Shaping a nanobody to the surface of a DUF3192 protein

The surface this nanobody covers, on a DUF3192 domain-containing protein from Gammaproteobacteria, is built from strands and neighboring loops. Aromatic and aliphatic side chains lie among charged ones, many of them acidic.

Target sequence: MTARMLFIVVLFYSSTWASAMTAEQAHNLIQQQTPELLGDGSQLVSVYFFGKSHDLSVVGLERVGDDYLPIRWLVIIESQSVLGWYYPTEEFPVRFENGHLIFPKGTLVEDVNLLPHPPANITLENRVIPFYPASSTR

Starting nanobody: QVQLVESGGGLVQPGGSLRLSCVASGFDISRSFLNWFRQAPGKEREFVAGVPTLSIATYYADSVKGRFTVSRDDAKNTVYLQMNSLKPEDTGVYYCKRVSTRRPLDLWGQGTQVTVSS

Predicted starting complex, target first:
């Protein structure tokens, strides 16, 4: 297919672009697998990548509501599949690192370890935020 | 300790321009959902423009689209509102607000007066 130089360049660009392409991949996976999270296109939607650990990636999804208030999901992706999301979230992590969600200093949160599986609930600022599996019918 | 301070208001002729600043203290603007509001005499505060939590995206009220631009400078912990082609209808006190879905009380600045008059 392509020369060895292209393979090395692709790996370097994949590493350099991994965060941006991973965020774009996450958007595409959400649009393909759970498009309801993106709404009907009438609201501004922002997608944020917080990191990858093992096969899990953590993505923030934020819509600007009709009342100009934020609506936020913390979306968990395993490899190429949306596993599910925590909703509604009041705060985004700073990063996802070594299996842990790291929140800003001063956030009232217990240690959140997503490995080996995302917990059924997280407690953030005295609110319990449930995990919704992507294949759940509710 | 935690506050927002607006500045840059003043008297300007119709068609003129102003740039408002909203300087945050005690928290990071880069992780804040921030809206500009304005209040004309005898009216309720109304939404003008805003910026999402971690995005460079911006959104606007229909009445200011194409004339106003919001920007965020994380290094200065400041949000700006560039107002062009000003109209008398833009007259009012302009406030920046950190929106919070966790608390019943949002954080408001003290406001800066903008007067558009001949």
């Amino acid at each position: 297919m392509t020369a060895r130089m292209l393979f090395i360049v692709v790996l370097f660009y994949s590493s350099t672009w991994a965060s941006a392409m991973t965020a774009e991949q996450a958007h595409n996976l959400i649009q393909q697998q759970t498009p309801e999270l993106l709404g009907d296109g009438s609201q501004l939607v922002s997608v944020y990548f917080f990191g990858k650990s093992h096969d899990l990636s953590v993505v923030g999804l934020e819509r600007v509501g009709d009342d100009y208030l934020p609506i936020r999901w913390l979306v968990i992706i395993e490899s190429q599949s949306v596993l599910g999301w925590y909703y509604p979230t009041e705060e985004f992590p700073v990063r996802f690192e070594n299996g842990h969600l790291i929140f800003p200093k001063g956030t009232l949160v217990e240690d959140v370890n997503l490995l080996p599986h995302p917990p059924a609930n997280i407690t953030l600022e005295n609110r319990v935020i449930p995990f919704y599996p992507a294949s759940s019918t509710r | 300790q935690v506050q927002l301070v607006e500045s840059g208001g003043g008297l300007v002729q119709p068609g003129g321009s102003l740039r408002l600043s909203c300087v945050a203290s005690g928290f990071d603007i880069s992780r804040s959902f921030l809206n500009w509001f304005r209040q004309a005499p005898g009216k309720e505060r109304e939404f003008v423009a805003g910026v999402p939590t971690l995005s460079i995206a911006t959104y606007y009220a229909d009445s200011v689209k194409g004339r106003f631009t919001v920007s965020r400078d994380d290094a200065k912990n400041t949000v700006y509102l560039q107002m062009n082609s000003l109209k008398p209808e833009d007259t009012g006190v302009y406030y920046c607000k950190r929106v919070s879905t966790r608390r019943p009380l949002d954080l408001w600045g003290q406001g800066t007066q903008v007067t558009v008059s001949s």

Numbering is sequential along each chain and follows no antibody scheme. At the start, the binder's CDR1 loop reaches from target Tyr68 to Glu91, CDR2 covers target Leu44, Tyr48 and Glu62, and CDR3 lies by target Glu90. All structures and outcomes here are computed, and none is confirmed by experiment. Each variant is made from the best design so far, the current lead, and compared with it.

1. With p.Phe33His in CDR1, predicted affinity falls steeply. The original phenylalanine rests against target Glu62, Val64, Tyr68, Leu69 and Pro70. The variant cannot be placed reliably, but a smaller, more polar ring is plausibly a poor match for this largely hydrophobic patch.

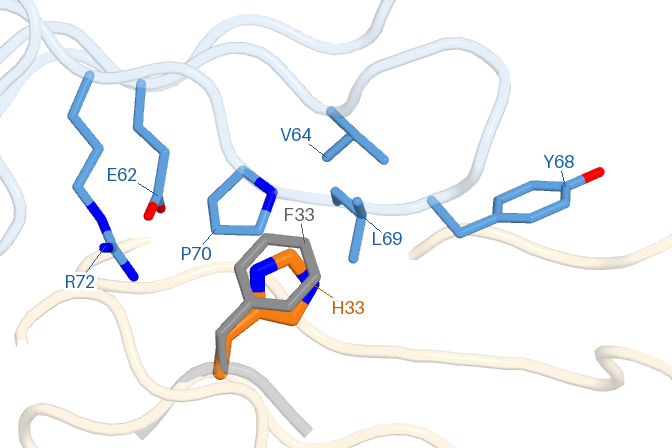
The p.Phe33His swap, overlaid on the earlier pose, with the old side chain gray, the new one orange and target residues including Val64, Tyr68 and Pro70 blue. Here and below, any dashes link polar atoms that lie close in one sampled model; the discussion ignores those that don't recur across predictions.

2. The pair p.Ser55Tyr/p.Arg102Gln is predicted to be very damaging. In the current lead, CDR2's Ser55 lies against target Tyr48, and CDR3's Arg102 against target Glu90 and Glu125. Added bulk or lost charge could be responsible, but the variant yields no dependable structure to inspect.

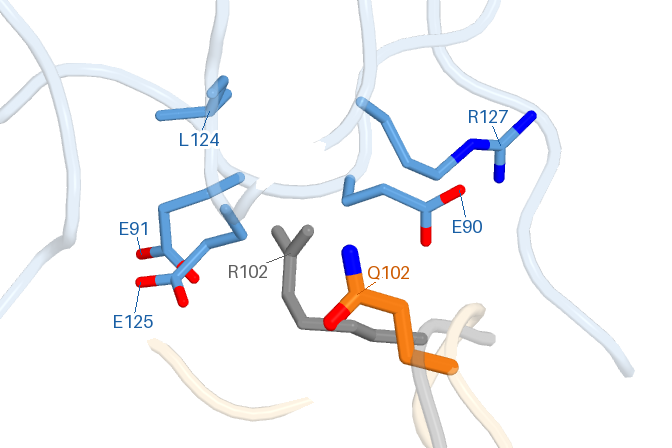
The p.Arg102Gln swap, overlaid on the earlier pose, near target Glu90, Glu125 and Arg127.

3. The CDR1 swap p.Arg31Thr is far inferior by the score. Arginine forms a salt bridge with target Glu91 and hydrogen bonds to the backbone of target Phe92 and Pro93. The variant's placement is uncertain, and short, neutral threonine probably cannot replace those links.

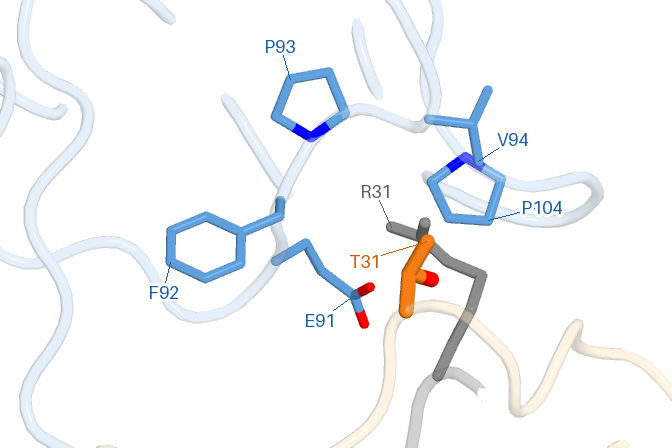
The p.Arg31Thr swap beside target Glu91, Phe92 and Pro93.

4. Also in CDR1, p.Asn35Arg is computed to be strongly unfavorable. Asparagine hydrogen bonds to the backbone of target Tyr68. No trustworthy arrangement emerges with arginine, which may be too large for the space.

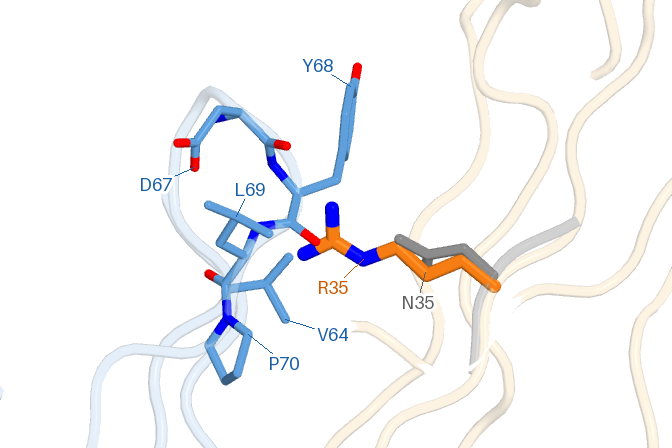
The p.Asn35Arg swap, overlaid on the earlier pose, near target Asp67, Tyr68 and Leu69.

5. Predicted affinity rises with p.Val99Ala in CDR3, and this variant becomes the current lead. Valine only grazes target Tyr68, Leu69 and Pro70, whereas alanine settles against Leu69. The smaller side chain may let the loop reseat: binder Thr101 gains a backbone hydrogen bond to target Glu90, and binder Arg103 a salt bridge with target Asp67. Binder Arg102 leaves target Glu90 and Glu125 for Arg127.

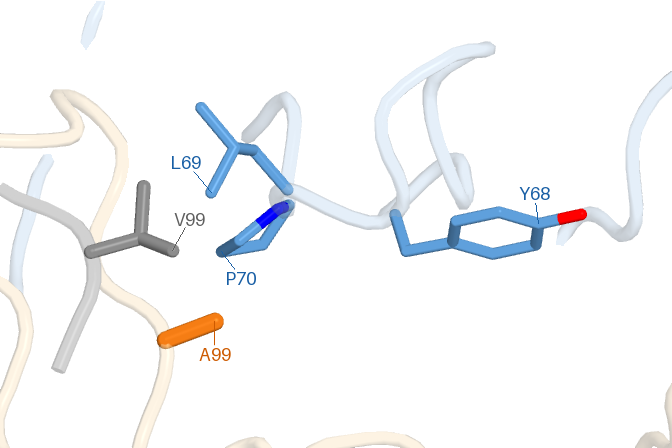
The p.Val99Ala swap beside target Tyr68, Leu69 and Pro70.

6. Combining p.Phe33Ile/p.Thr101Val makes predicted affinity fall sharply. Isoleucine keeps contact with target Glu62 and Pro70 but loses Val64 and Leu69. Valine touches target Pro70, Arg72 and Glu90 without threonine's hydrogen bonds to Glu90. Either loss could matter.

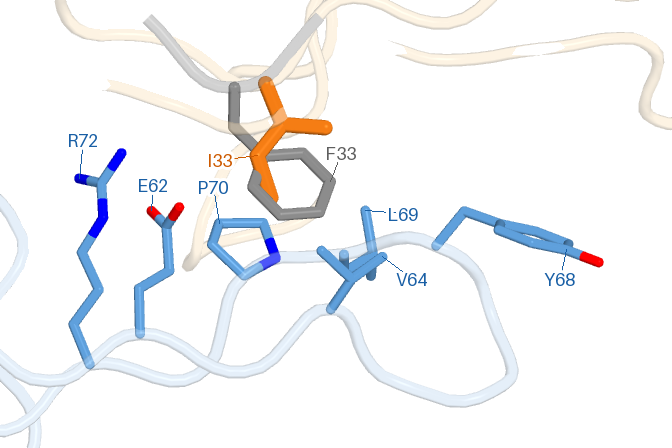
The p.Phe33Ile swap among target Glu62, Val64, Leu69 and Pro70.

7. The CDR2 variant p.Pro52Met/p.Thr53Ser is superior by the score, and both swaps carry forward. Proline meets only target Leu44, while the long, flexible methionine also spreads across Val45, Ser46, Glu62, Arg63 and Val64. Serine preserves threonine's hydrogen bonds to target Glu62 and Arg72 but gives up contact with Phe92. A backbone hydrogen bond to target Tyr48 passes from binder Leu54 to Ser53. Fuller packing is a plausible explanation, though neither swap is tested alone.

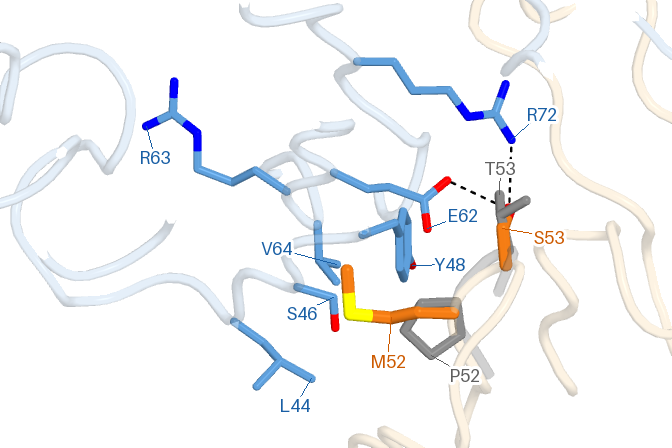
The p.Pro52Met/p.Thr53Ser swaps with target Leu44, Tyr48, Glu62, Val64 and Arg72.

8. In CDR3, p.Arg102Thr is computed to be unfavorable. Arginine lies against target Arg127 despite their shared positive charge, while threonine merely brushes target Glu90 and Arg127. The lost packing may outweigh any relief from repulsion.

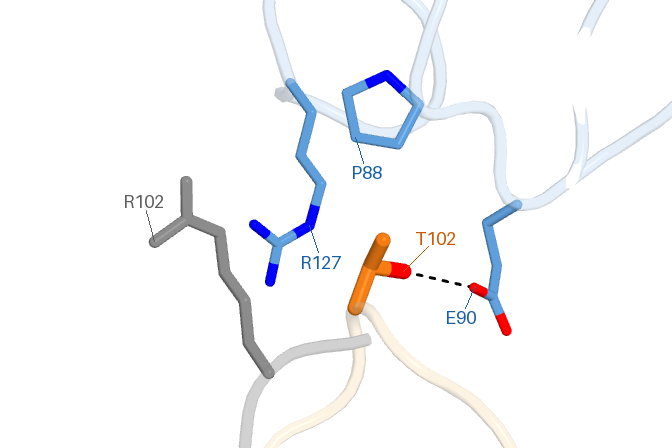
The p.Arg102Thr swap near target Pro88, Glu90 and Arg127.

9. For p.Asn35Tyr/p.Arg102Lys, the fall in predicted affinity is large. The variant has no reliable placement to compare with the lead's, where Asn35 bonds to the backbone of target Tyr68 and Arg102 meets target Arg127. Crowding at binder position 35 would echo variant 4, although lysine may contribute.

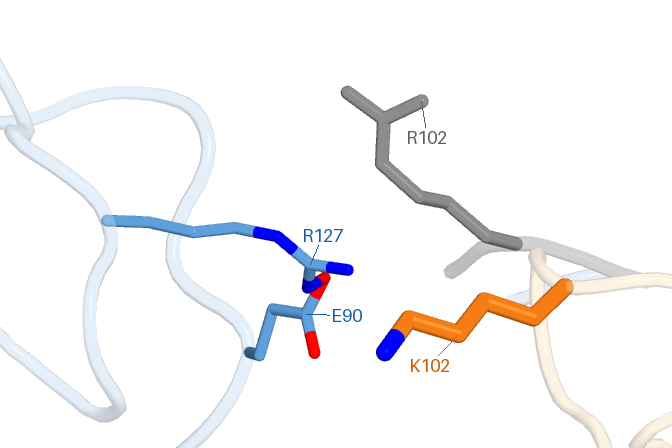
The p.Arg102Lys swap, overlaid on the earlier pose, near target Glu90 and Arg127.

10. The pair p.Ala57Lys/p.Ser100Arg is predicted to be advantageous and joins the current lead. Both original side chains hardly reach the target. In CDR2, Lys57 now leans on target Leu44 and hydrogen bonds to the backbone of Val45. In CDR3, Arg100 bonds to the backbone of target Glu90 and forms a salt bridge with Glu91, though it also approaches the target's positive Arg72. Binder Leu105 gains contact with target Glu90 as binder Thr101 leaves target Pro70. Longer reach probably helps, but the credit cannot be divided.

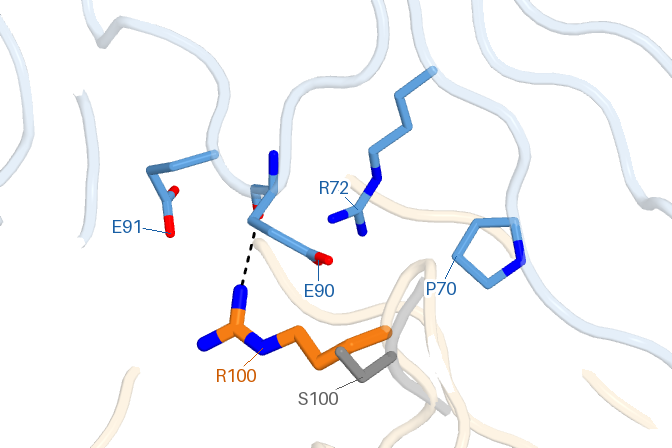
The p.Ser100Arg swap beside target Arg72, Glu90 and Glu91.

11. On its own, p.Phe33Ile is inferior by the score. Contact with target Val64 and Leu69 again disappears, and binder Ser55 comes away from target Tyr48. Hydrophobic character alone seems insufficient without the breadth of the phenyl ring.

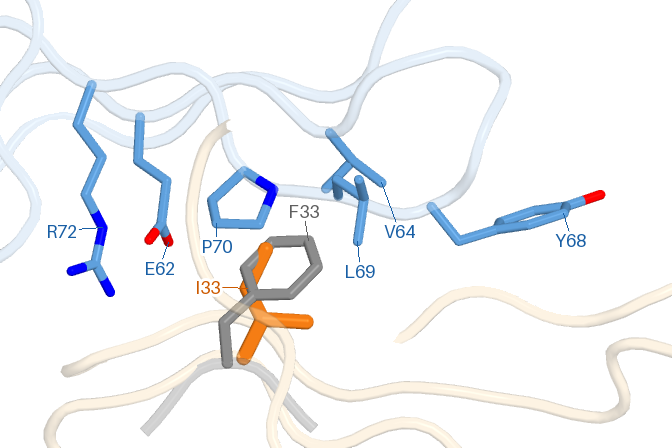
The p.Phe33Ile swap facing target Val64, Leu69 and Pro70.

12. Predicted affinity falls with p.Ser32Tyr/p.Thr101Val. CDR1's Ser32 has no lasting target contact, and tyrosine only skims target Arg72 and Glu91. Valine sits against target Pro70, Arg72, Thr89 and Glu90 but forfeits the hydrogen bonds to Glu90, as does binder Arg100. The added packing may be a poor trade for polar links, though the tyrosine could also account for the result.

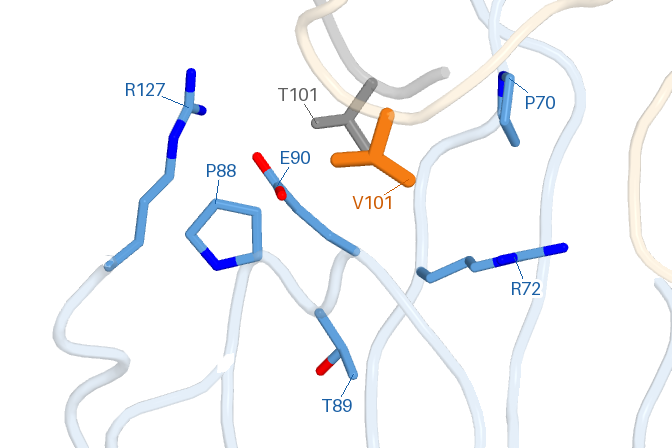
The p.Thr101Val swap among target Pro70, Arg72, Thr89 and Glu90.

13. Taken alone, p.Ser32Tyr is computed to be unfavorable. The ring again adds only glancing contact with target Arg72 and Glu91. Binder Ser53 and Thr101 lose backbone hydrogen bonds to target Glu62 and Glu90, respectively. Although new links form elsewhere, the bulk appears to unsettle the other loops.

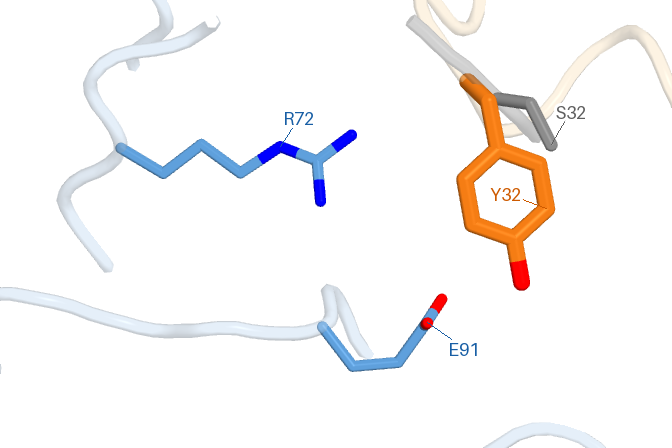
The p.Ser32Tyr swap near target Arg72 and Glu91.

14. The variant p.Phe33Ile/p.Arg103Pro is predicted to be damaging. Isoleucine shows its familiar reduced footprint, and proline gives up CDR3's salt bridge with target Asp67 for no stable contact. Binder Arg100 also loses its links to target Glu90 and Glu91. Since isoleucine is unfavorable by itself, proline's share is unclear.

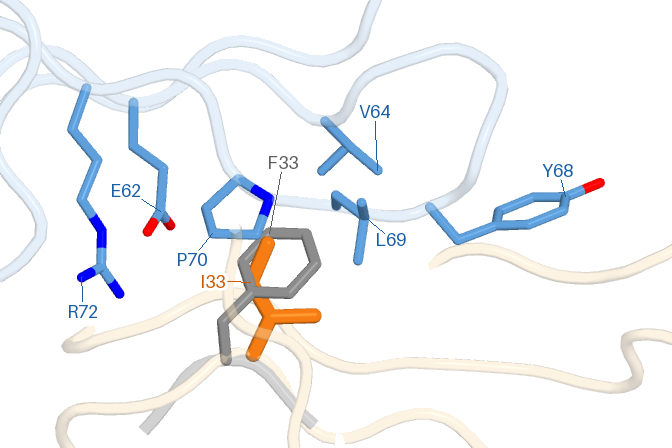
The p.Phe33Ile swap with target Glu62, Val64, Tyr68 and Pro70.

15. Within CDR1, p.Asp28Ser/p.Ser32Tyr proves inferior by the score. Neither aspartate nor serine at position 28 holds a contact with the target. Tyrosine remains at the fringe of target Arg72 and Glu91, while binder Ser53 loses backbone hydrogen bonds to target Tyr48 and Glu62. The tyrosine may suffice to explain the decline.

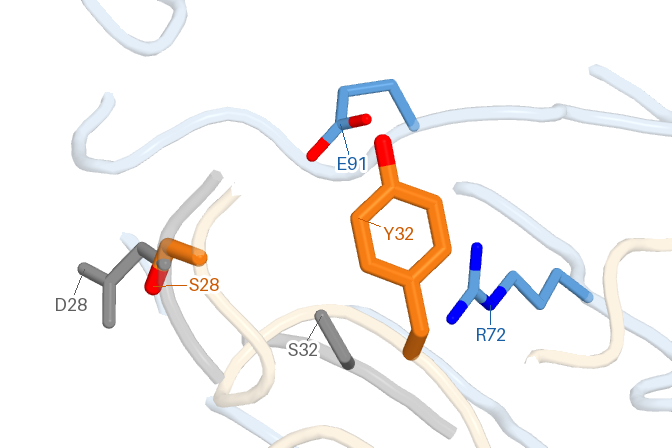
The p.Asp28Ser/p.Ser32Tyr swaps with target Arg72 and Glu91.

16. With p.Phe33Ile/p.Arg102Thr, predicted affinity falls. Where Arg102 merely sits near the like charge of target Arg127, threonine now contacts target Pro88 and Arg127 and hydrogen bonds to Glu90. Those gains apparently do not offset isoleucine's loss of target Val64 and Leu69.

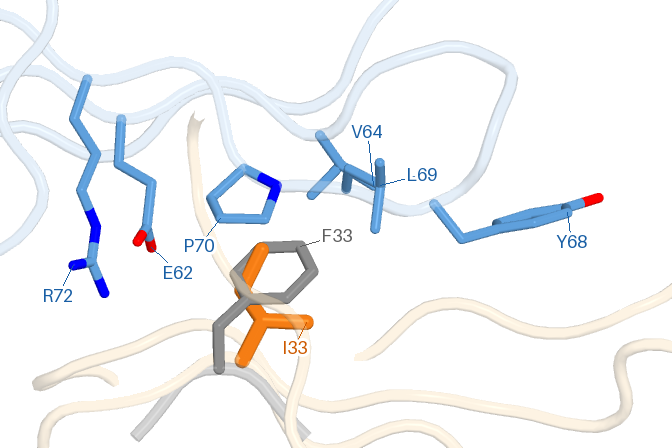
The p.Phe33Ile swap alongside target Val64, Leu69, Pro70 and Arg72.

17. The CDR2 swap p.Leu54Val is computed to be unfavorable. Leucine nestles among target Tyr48, Phe50 and Phe92, but valine reaches only Tyr48. One carbon shorter, it seems unable to span this aromatic cluster.

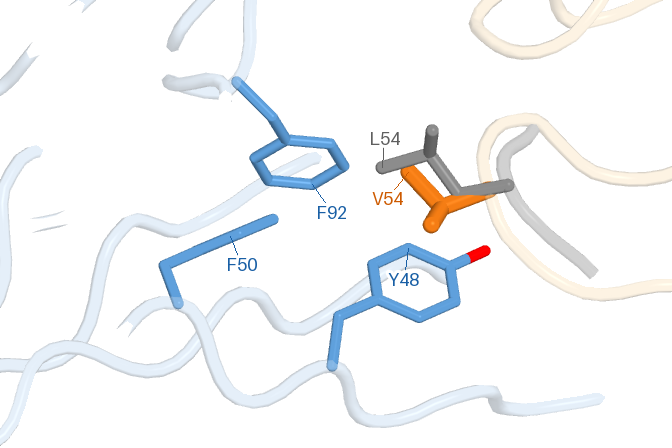
The p.Leu54Val swap beside target Tyr48, Phe50 and Phe92.

18. Together, p.Ser55Thr/p.Thr101Tyr are predicted to be damaging. Binder position 55 trades a hydrogen bond to target Ser46 and contact with Tyr48 for simple packing against Ser46. Binder Tyr101 meets target Pro88 and keeps the backbone hydrogen bond to Glu90, but loses the side-chain one. Both new residues still carry hydroxyls, so placement may be what matters, though their effects cannot be separated.

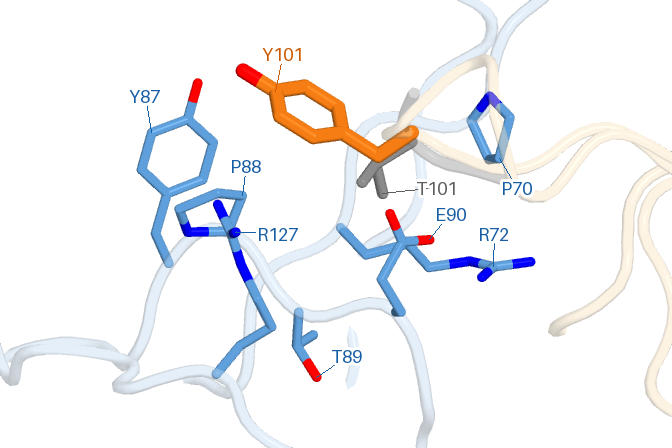
The p.Thr101Tyr swap near target Tyr87, Pro88, Thr89 and Glu90.

The best design overall is variant 10, carrying p.Pro52Met/p.Thr53Ser/p.Ala57Lys/p.Val99Ala/p.Ser100Arg. It is far superior to the start by the score, and its interface is modelled with confidence.

Final nanobody: QVQLVESGGGLVQPGGSLRLSCVASGFDISRSFLNWFRQAPGKEREFVAGVMSLSIKTYYADSVKGRFTVSRDDAKNTVYLQMNSLKPEDTGVYYCKRARTRRPLDLWGQGTQVTVSS

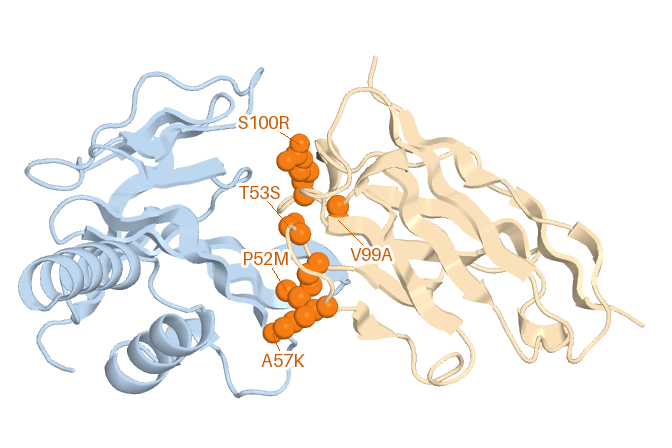
The whole final complex, with the target pale blue, the binder pale orange and side chains that differ from the start as orange spheres.

For this target, the predictions favor hydrophobic side chains with enough reach to cover each patch: binder Phe33 over target Val64 and Leu69, and binder Leu54 in the aromatic cluster. Binder Met52, favored together with the hydrogen-bonding Ser53, stretches from target Leu44 to Val64. Binder Phe47 and Tyr59 also contact target Tyr68 but remain untested.

Around that core, the predictions favor long, positive side chains that find acidic groups or exposed backbone: binder Arg31 and Arg100 at target Glu91, binder Arg103 at target Asp67, and binder Lys57 at target Val45. Of these, only Arg31 is tested alone. They also favor keeping binder Arg102, a small Ala99, and compact hydrogen-bonding residues at Asn35, Ser55 and Thr101.

The swaps to avoid, by these predictions, are histidine or isoleucine at binder position 33, tyrosine at 32, and shorter side chains at 31, 54 or 102. Bulk at 35 also looks costly, as does giving up hydrogen bonds at 55 and 101, although the evidence at those two positions comes only from paired swaps.